# Minibinder interface with a GAF domain-containing protein

The target is a GAF domain-containing protein from Alphaproteobacteria, possibly a single domain of it.

Target sequence: MDCLRLQTLETAPDLYAALDQLMAEIVGHKLFTLMVIDHATREAARVYSSNPEAYPVKGRKPLGGMGVWGAQVLDKGMAYIGEDADDLRSVFPDHETIRGLGCESVLNVPVYDQDTVIGTMNLLHEAHWYCLAHIARCAPFAASLAPRFAAWSAQSHG

Starting binder, 92 residues: RRRRRRRRFRRLNSDRRERLLEILEEYKEEFEELLEEFSDDPATKWAIRQVLFYISKILKEKDFSEDQLEDLFEFADEVEEFLRFIRARRRR

The predicted pose of the binder on its target:
Amino acid sequence: MDCLRLQTLETAPDLYAALDQLMAEIVGHKLFTLMVIDHATREAARVYSSNPEAYPVKGRKPLGGMGVWGAQVLDKGMAYIGEDADDLRSVFPDHETIRGLGCESVLNVPVYDQDTVIGTMNLLHEAHWYCLAHIARCAPFAASLAPRFAAWSAQSHG
Amino acid sequence: RRRRRRRRFRRLNSDRRERLLEILEEYKEEFEELLEEFSDDPATKWAIRQVLFYISKILKEKDFSEDQLEDLFEFADEVEEFLRFIRARRRR
Repeated sequence: MDCLRLQTLETAPDLYAALDQLMAEIVGHKLFTLMVIDHATREAARVYSSNPEAYPVKGRKPLGGMGVWGAQVLDKGMAYIGEDADDLRSVFPDHETIRGLGCESVLNVPVYDQDTVIGTMNLLHEAHWYCLAHIARCAPFAASLAPRFAAWSAQSHG
Repeated sequence: RRRRRRRRFRRLNSDRRERLLEILEEYKEEFEELLEEFSDDPATKWAIRQVLFYISKILKEKDFSEDQLEDLFEFADEVEEFLRFIRARRRR
């Protein structure tokens, strides 16, 4: 079932847009973004956004001082679920923008290469939307992003 | 599933909890074997380690509410799908 969807996705001409639609269908989101991490500069670059007016593709953010979220997602490589607006307020400086989009929960799924996190797949929705089943459901799709994120990073050397 | 949440039998939740833990223990063992087969695929290896982390957390929990058990069986189903995916990437 989901394995067949993954094979189709891996051959899609616009992988990021196809993944956006698939994640909306099988998990659900009001906002979907993909971020690639440049460990040399300690920045994250948004390479895809389902809402570019609020979260533009070219946006870059320094990763320093990310606190507990950074320790969990970036250092330990573990997915994060923020359950409600209070969780998001405690973690994300942009929580008011998130809430303005109708989002009060988040699922951040790390993407790995060579034993390091090279990016994240991020889904946001109403409060209490995400659970552990979603982490498992997202895992194969997050894993499929690794070659594309690595290629994006190599291209950025130019 | 309000009808399944009518507190009829505490024993039913205990039996379901035991079955869930047995299923997850089996998946844990299968994933631990698979980790060695993906030494040259770090993205897949780390995805497996993430799933193993949550399986291990669940295996240490002492009690679950009825709603938690429903969510955790769904998690177990998704873990099985991920296991099928991993096996398919290795074969053929």

The site is largely helical, taking in the target's N-terminus and its Leu132 to Ser144 stretch, along with regions around Met78 and Tyr112. The binder meets it with helices 3 and 4.

Every structure and binding effect here comes from computer prediction, not measurement. Each variant mutates the baseline, the best binder up to that point.

## The faces of helices 3 and 4

Modelling Ala43Lys, Leu72Asn, Phe75Leu and Glu81Met against the target places the variant far below the baseline. It has no reliable pose. Binder Phe75 rests on target Leu132, Ala133 and Ala136, while the other mutated residues only graze the target. Leucine may cover that nonpolar patch less well, but no mutation is isolated.

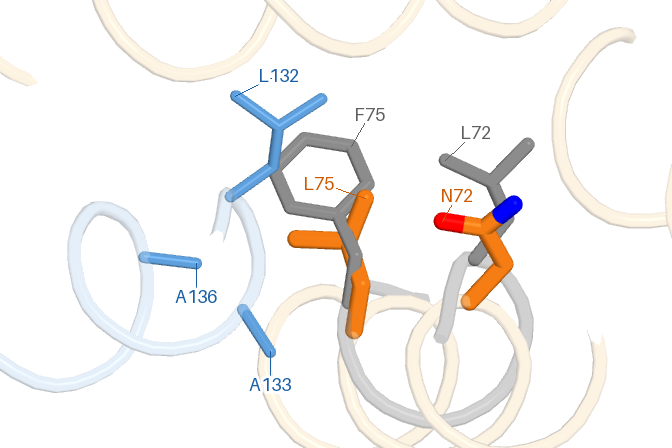
Phe75Leu and Leu72Asn near target Leu132, Ala133 and Ala136, with old side chains gray, new ones orange and target residues blue. Each close-up shows one of several predicted models, with close polar atoms joined by dashes; the description keeps to bonds found in a majority of the models.

Swapped into the baseline, Ala47Ser, Gln50Phe, Phe75Leu and Glu78Tyr impair predicted binding. The pose is again uncertain. Phenylalanine cannot reproduce the side-chain hydrogen bonding of binder Gln50, which meets the target Ala79 backbone, and tyrosine cannot keep Glu78's salt bridge with target Arg137. The changes at 47 and 75 could also contribute.

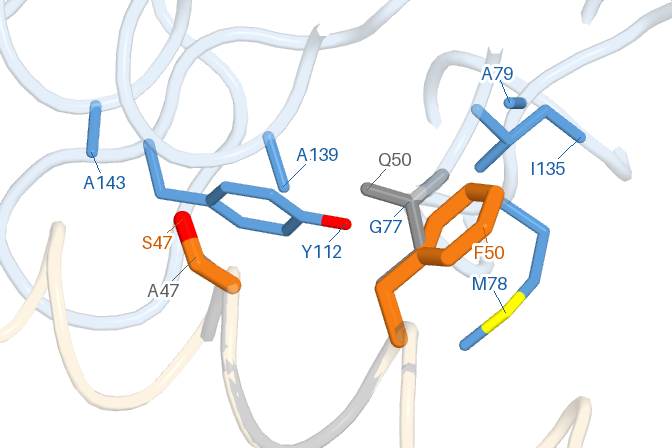
Gln50Phe and Ala47Ser, laid onto the earlier pose, near target Met78, Ala79, Tyr112 and Ala139.

Summary for Phe85Tyr: a predicted improvement, which becomes the baseline. Both rings lie against target Cys3, Leu6 and Pro140. The added hydroxyl may suit a partly exposed edge, though the unchanged contacts do not explain the gain.

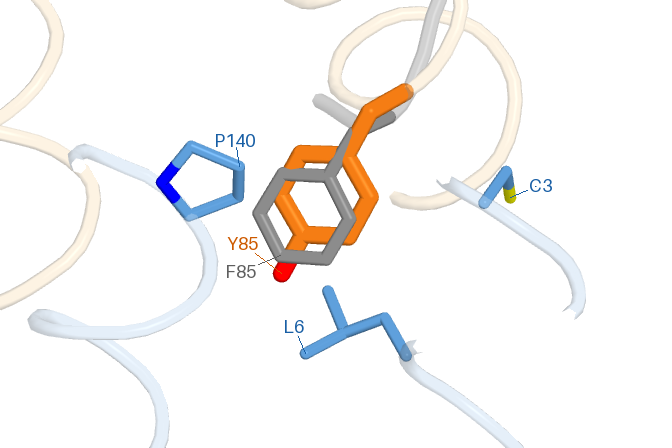
Phe85Tyr beside target Cys3, Leu6 and Pro140.

Note: combining Glu74Ser, Phe75Tyr and Glu78Gln is expected to weaken the complex greatly. No clear pose emerges. Serine shortens a side chain touching target Ala133, tyrosine brings a hydroxyl to the nonpolar patch, and glutamine removes the charge paired with target Arg137.

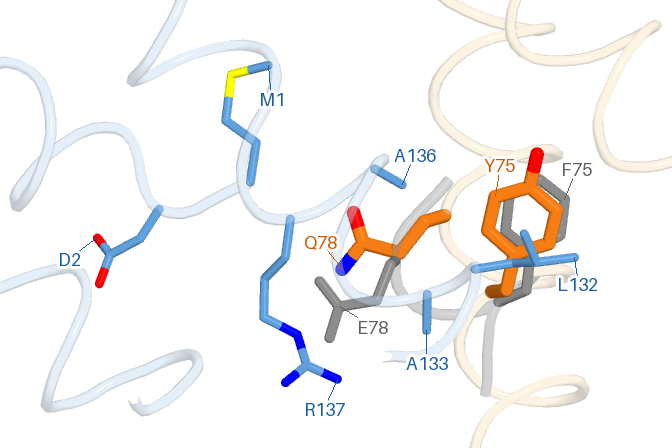
Phe75Tyr and Glu78Gln near target Leu132, Ala133, Ala136 and Arg137.

The variant with Trp46Phe, Leu72Ile, Glu78Pro and Arg92His outperforms the baseline in predicted binding, and all four carry forward. Binder residue 46 keeps target Gly77 and Tyr112 but trades Lys76 and Met78 for Pro110. Pro78 sits against target Ala133, Ala136 and Arg137, giving up both the salt bridge and a like-charge approach to target Asp2. That bridge therefore looks dispensable.

Binder Ile72 and His92 make no lasting contact. Gln50 shifts its backbone hydrogen bond from target Ala79 to Gly77, and Glu81 gains one to the target Asp2 backbone.

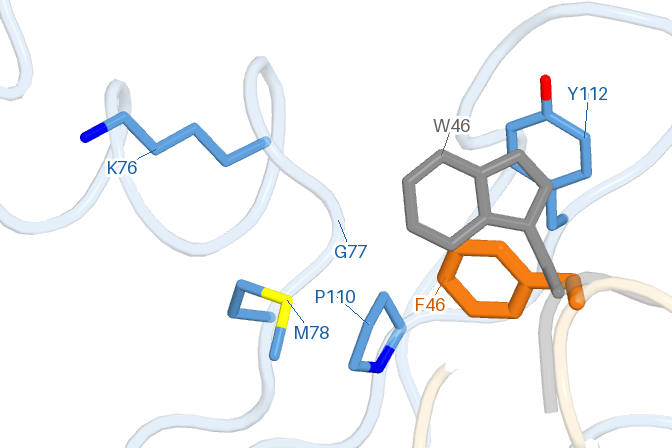
Trp46Phe among target Lys76, Gly77, Met78, Pro110 and Tyr112.

## Helix 3 and the far end of helix 4

Phe46Leu, Ala47Asn and Phe53Tyr together put modelled binding far below the baseline. The pose shifts. Binder Leu46 keeps target Tyr112 and picks up Asp113 but leaves Gly77 and Pro110. Asn47 meets target Pro140 and Ala143, where alanine touched Ala139, and residue 53 stays on target Met78. Binder Gln50 loses its bond to target Gly77, perhaps because the bulkier residue 47 displaces the helix.

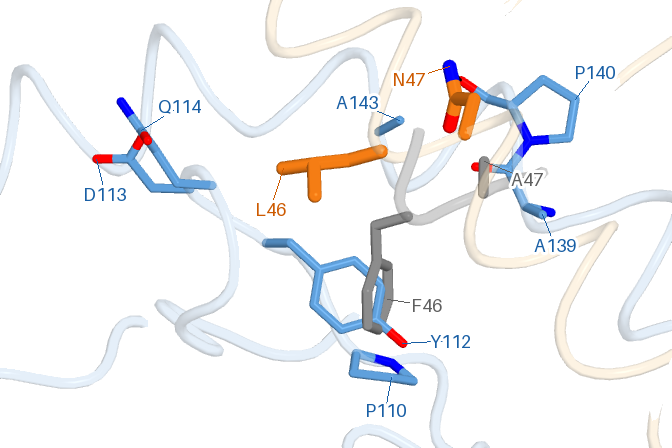
Phe46Leu and Ala47Asn near target Pro110, Tyr112, Ala139, Pro140 and Ala143.

Introduced into the baseline, Leu83Ile severely impairs predicted binding. No dependable pose remains, yet binder Leu83 has no stable target contact, so contacts offer no explanation. Isoleucine branches close to the backbone and may disturb the binder's own helix packing.

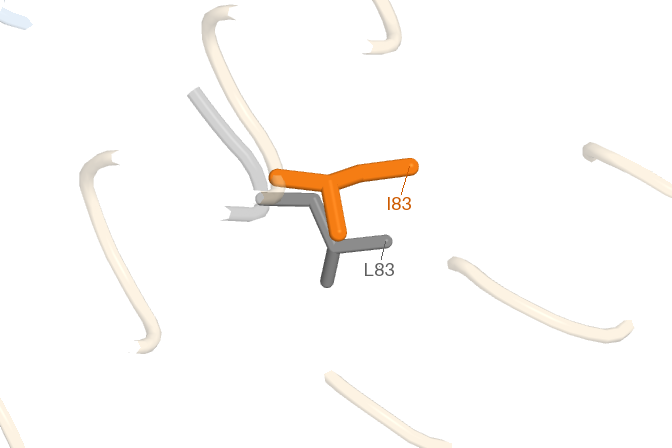
Leu83Ile, with no target residue close enough to draw.

Summary for Val51Ile, Phe53Asn and Glu81Asp: a computed improvement, giving a new baseline. Binder Ile51 just reaches target Ala136 and Ala139, and Asn53 retains target Met78 without a ring. Asp81 keeps target Met1 and the Asp2 backbone bond, adds packing and a backbone bond at Cys3, and is free of the like-charge contact with Asp2. A shorter acid may fit the start of this target helix better, though the credit cannot be divided. Binder Gln50 loses its bond to target Gly77.

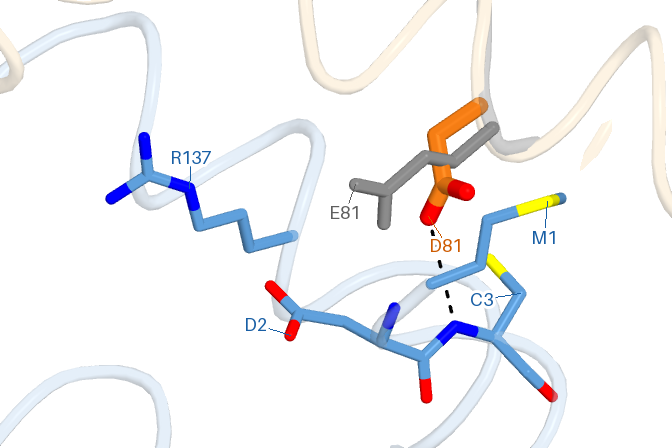
Glu81Asp near target Met1, Asp2, Cys3 and Arg137.

Together, Ile51Val, Glu74Arg and Tyr85Phe are expected to weaken the complex sharply. The binder has no convincing placement. The variant undoes the slight reach of Ile51, reverses a charge beside target Cys131 and Ala133, and removes the hydroxyl from the ring on target Cys3, Leu4 and Leu6. This agrees with the earlier preference for Tyr85 without isolating it.

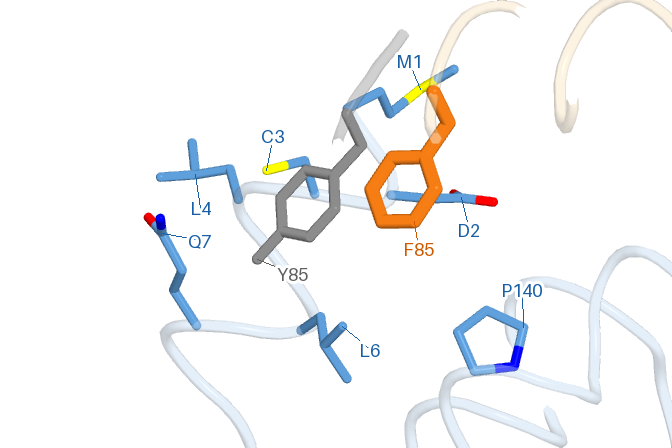
Tyr85Phe near target Cys3, Leu4, Leu6 and Pro140.

## The Leu132 helix and neighbouring surfaces

The Pro78Ala variant's predicted binding underperforms the baseline. Proline touches target Ala133, Ala136 and Arg137, whereas alanine keeps only Arg137. Although alanine usually suits a helix better, the proline ring appears to supply useful packing against this shallow surface.

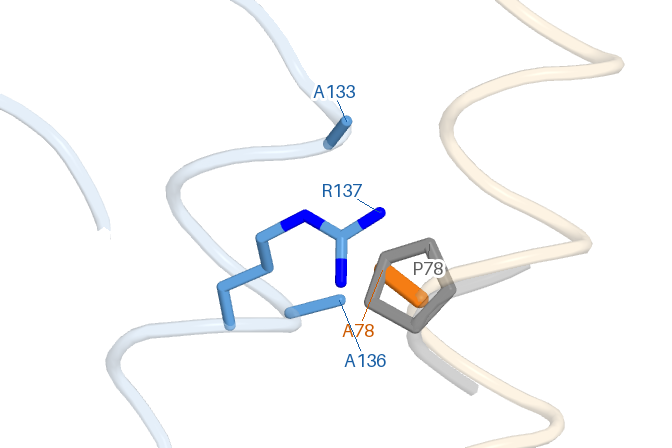
Pro78Ala opposite target Ala133, Ala136 and Arg137.

Prediction for Phe46Gly, Asp71Glu and Phe82Tyr places the variant above the baseline, which it replaces. Binder Gly46 gives up packing against target Tyr112, Asp113 and Gln114, leaving only glancing contact. The longer Glu71 lies against target Cys131 and Leu132 and hydrogen-bonds to the Leu132 backbone, where aspartate only brushed that residue. Tyr82 keeps target Cys3 and Pro140.

Binder Arg49 gains a hydrogen bond to the target Gln114 backbone, and Gln50 to those of Gly77 and Ala79, while Asp81 loses its backbone bonds. Removing the ring may let helix 3 settle differently, but the mutations are only tested together.

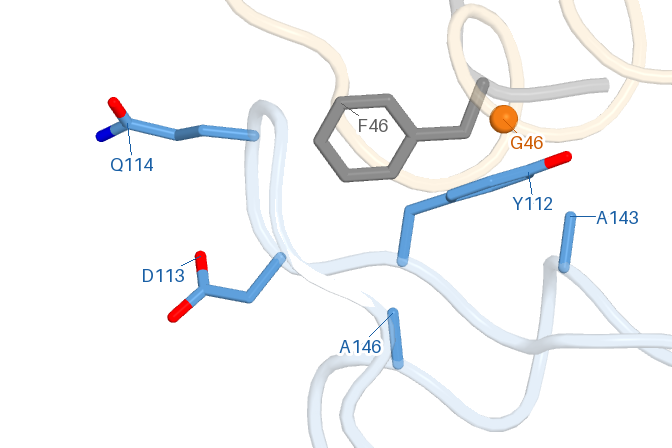
Phe46Gly near target Tyr112, Asp113, Gln114 and Ala143.

Added to the baseline, Leu12Phe, Tyr54Arg and Glu80Arg greatly impair modelled binding. The pose cannot be resolved. Of these binder positions, only Tyr54 steadily contacts the target, nestling among Met78, Ala79, Leu132 and Ile135 and hydrogen-bonding to the Ala79 backbone. A charge in that nonpolar setting is the likeliest cause.

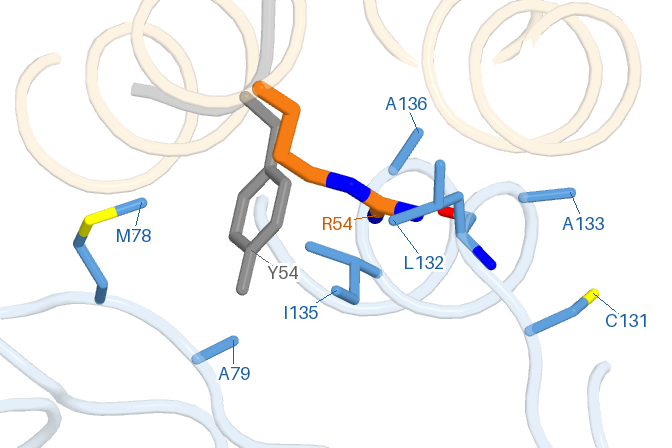
Tyr54Arg, laid onto the earlier pose, near target Met78, Ala79, Leu132 and Ile135.

Summary for Ala43Glu: an essentially neutral change in predicted binding, and it is not kept. Alanine skims target Ala143 and Ser144, while glutamate rests on both and on Pro147. It forms no salt bridge, so the extra contact may only offset the cost of partly shielding a charge from water.

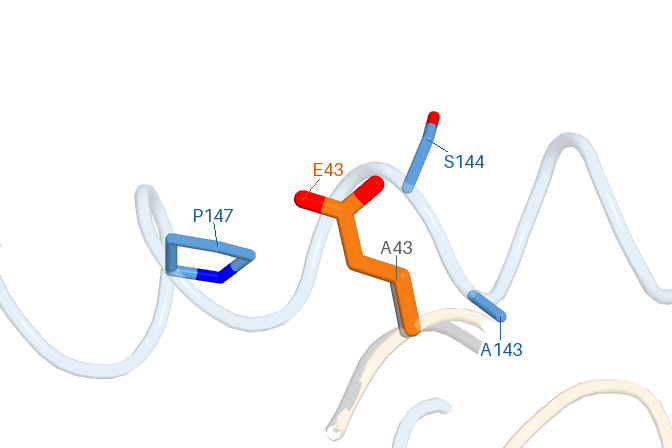
Ala43Glu beside target Ala143, Ser144 and Pro147.

Note: the set Arg2Tyr, Glu71Ser and Val79Asp is expected to leave the complex much weaker. It yields no trustworthy pose. Serine is probably too short to match Glu71's hold on target Cys131 and Leu132, and binder Asp79 puts a charge near target Ala136. Binder Arg2 has no persistent target contact to lose.

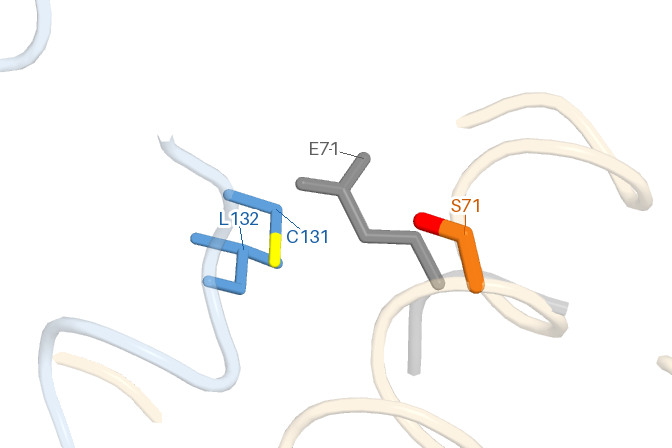
Glu71Ser, laid onto the earlier pose, near target Cys131 and Leu132.

The variant with Ala47Asn, Ile51Tyr and Phe75Ala badly underperforms the baseline in predicted binding. Its placement is unresolved. Larger binder residues at 47 and 51 may crowd target Pro140, Ala136 and Ala139, while alanine removes the ring covering target Leu132, Ala133 and Ala136.

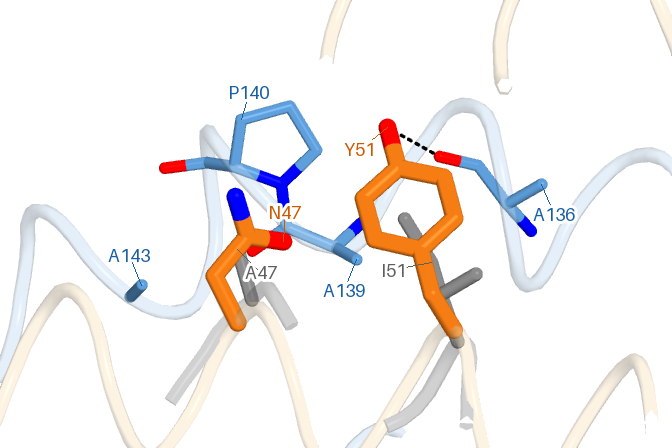
Ala47Asn and Ile51Tyr near target Ala136, Ala139, Pro140 and Ala143.

## The complete interface

The best design is the baseline established by Phe46Gly, Asp71Glu and Phe82Tyr. It also carries Val51Ile, Phe53Asn, Leu72Ile, Glu78Pro, Glu81Asp, Phe85Tyr and Arg92His. Its predicted binding is far better than the start's, and its interface is modelled with confidence.

Final sequence: RRRRRRRRFRRLNSDRRERLLEILEEYKEEFEELLEEFSDDPATKGAIRQILNYISKILKEKDFSEDQLEEIFEFADPVEDYLRYIRARRRH

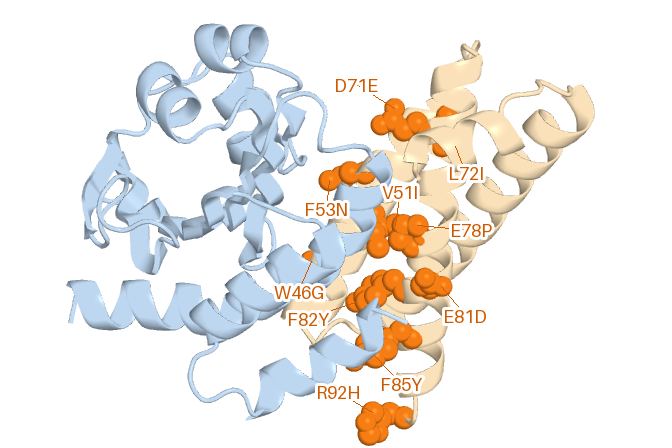
The final complex, with the target pale blue, the binder pale orange and side chains that differ from the start as orange spheres.

## What the target wants from a binder

The predictions favor rings over the target's nonpolar surfaces: binder Tyr54 between Met78 and Ile135, Phe75 and Pro78 along the Leu132 to Arg137 stretch, and Tyr82 and Tyr85 around Cys3. Single mutations directly support tyrosine over phenylalanine at 85 and proline over alanine at 78.

They also favor polar side chains that reach the target backbone: binder Arg49 to Gln114, Gln50 to Gly77 and Ala79, Asn53 to Gly77, and Glu71 to Leu132. Binder position 46 needs no ring in this setting, and a small Ala47 fits against target Pro140.

The predictions argue against isoleucine at binder position 83, even though Leu83 has no steady target contact, and show no benefit from glutamate at 43. On the weaker evidence of combined mutations, they discourage replacing Phe75, enlarging Ala47, shortening Glu71 to serine, or placing charges at binder positions 54 and 79.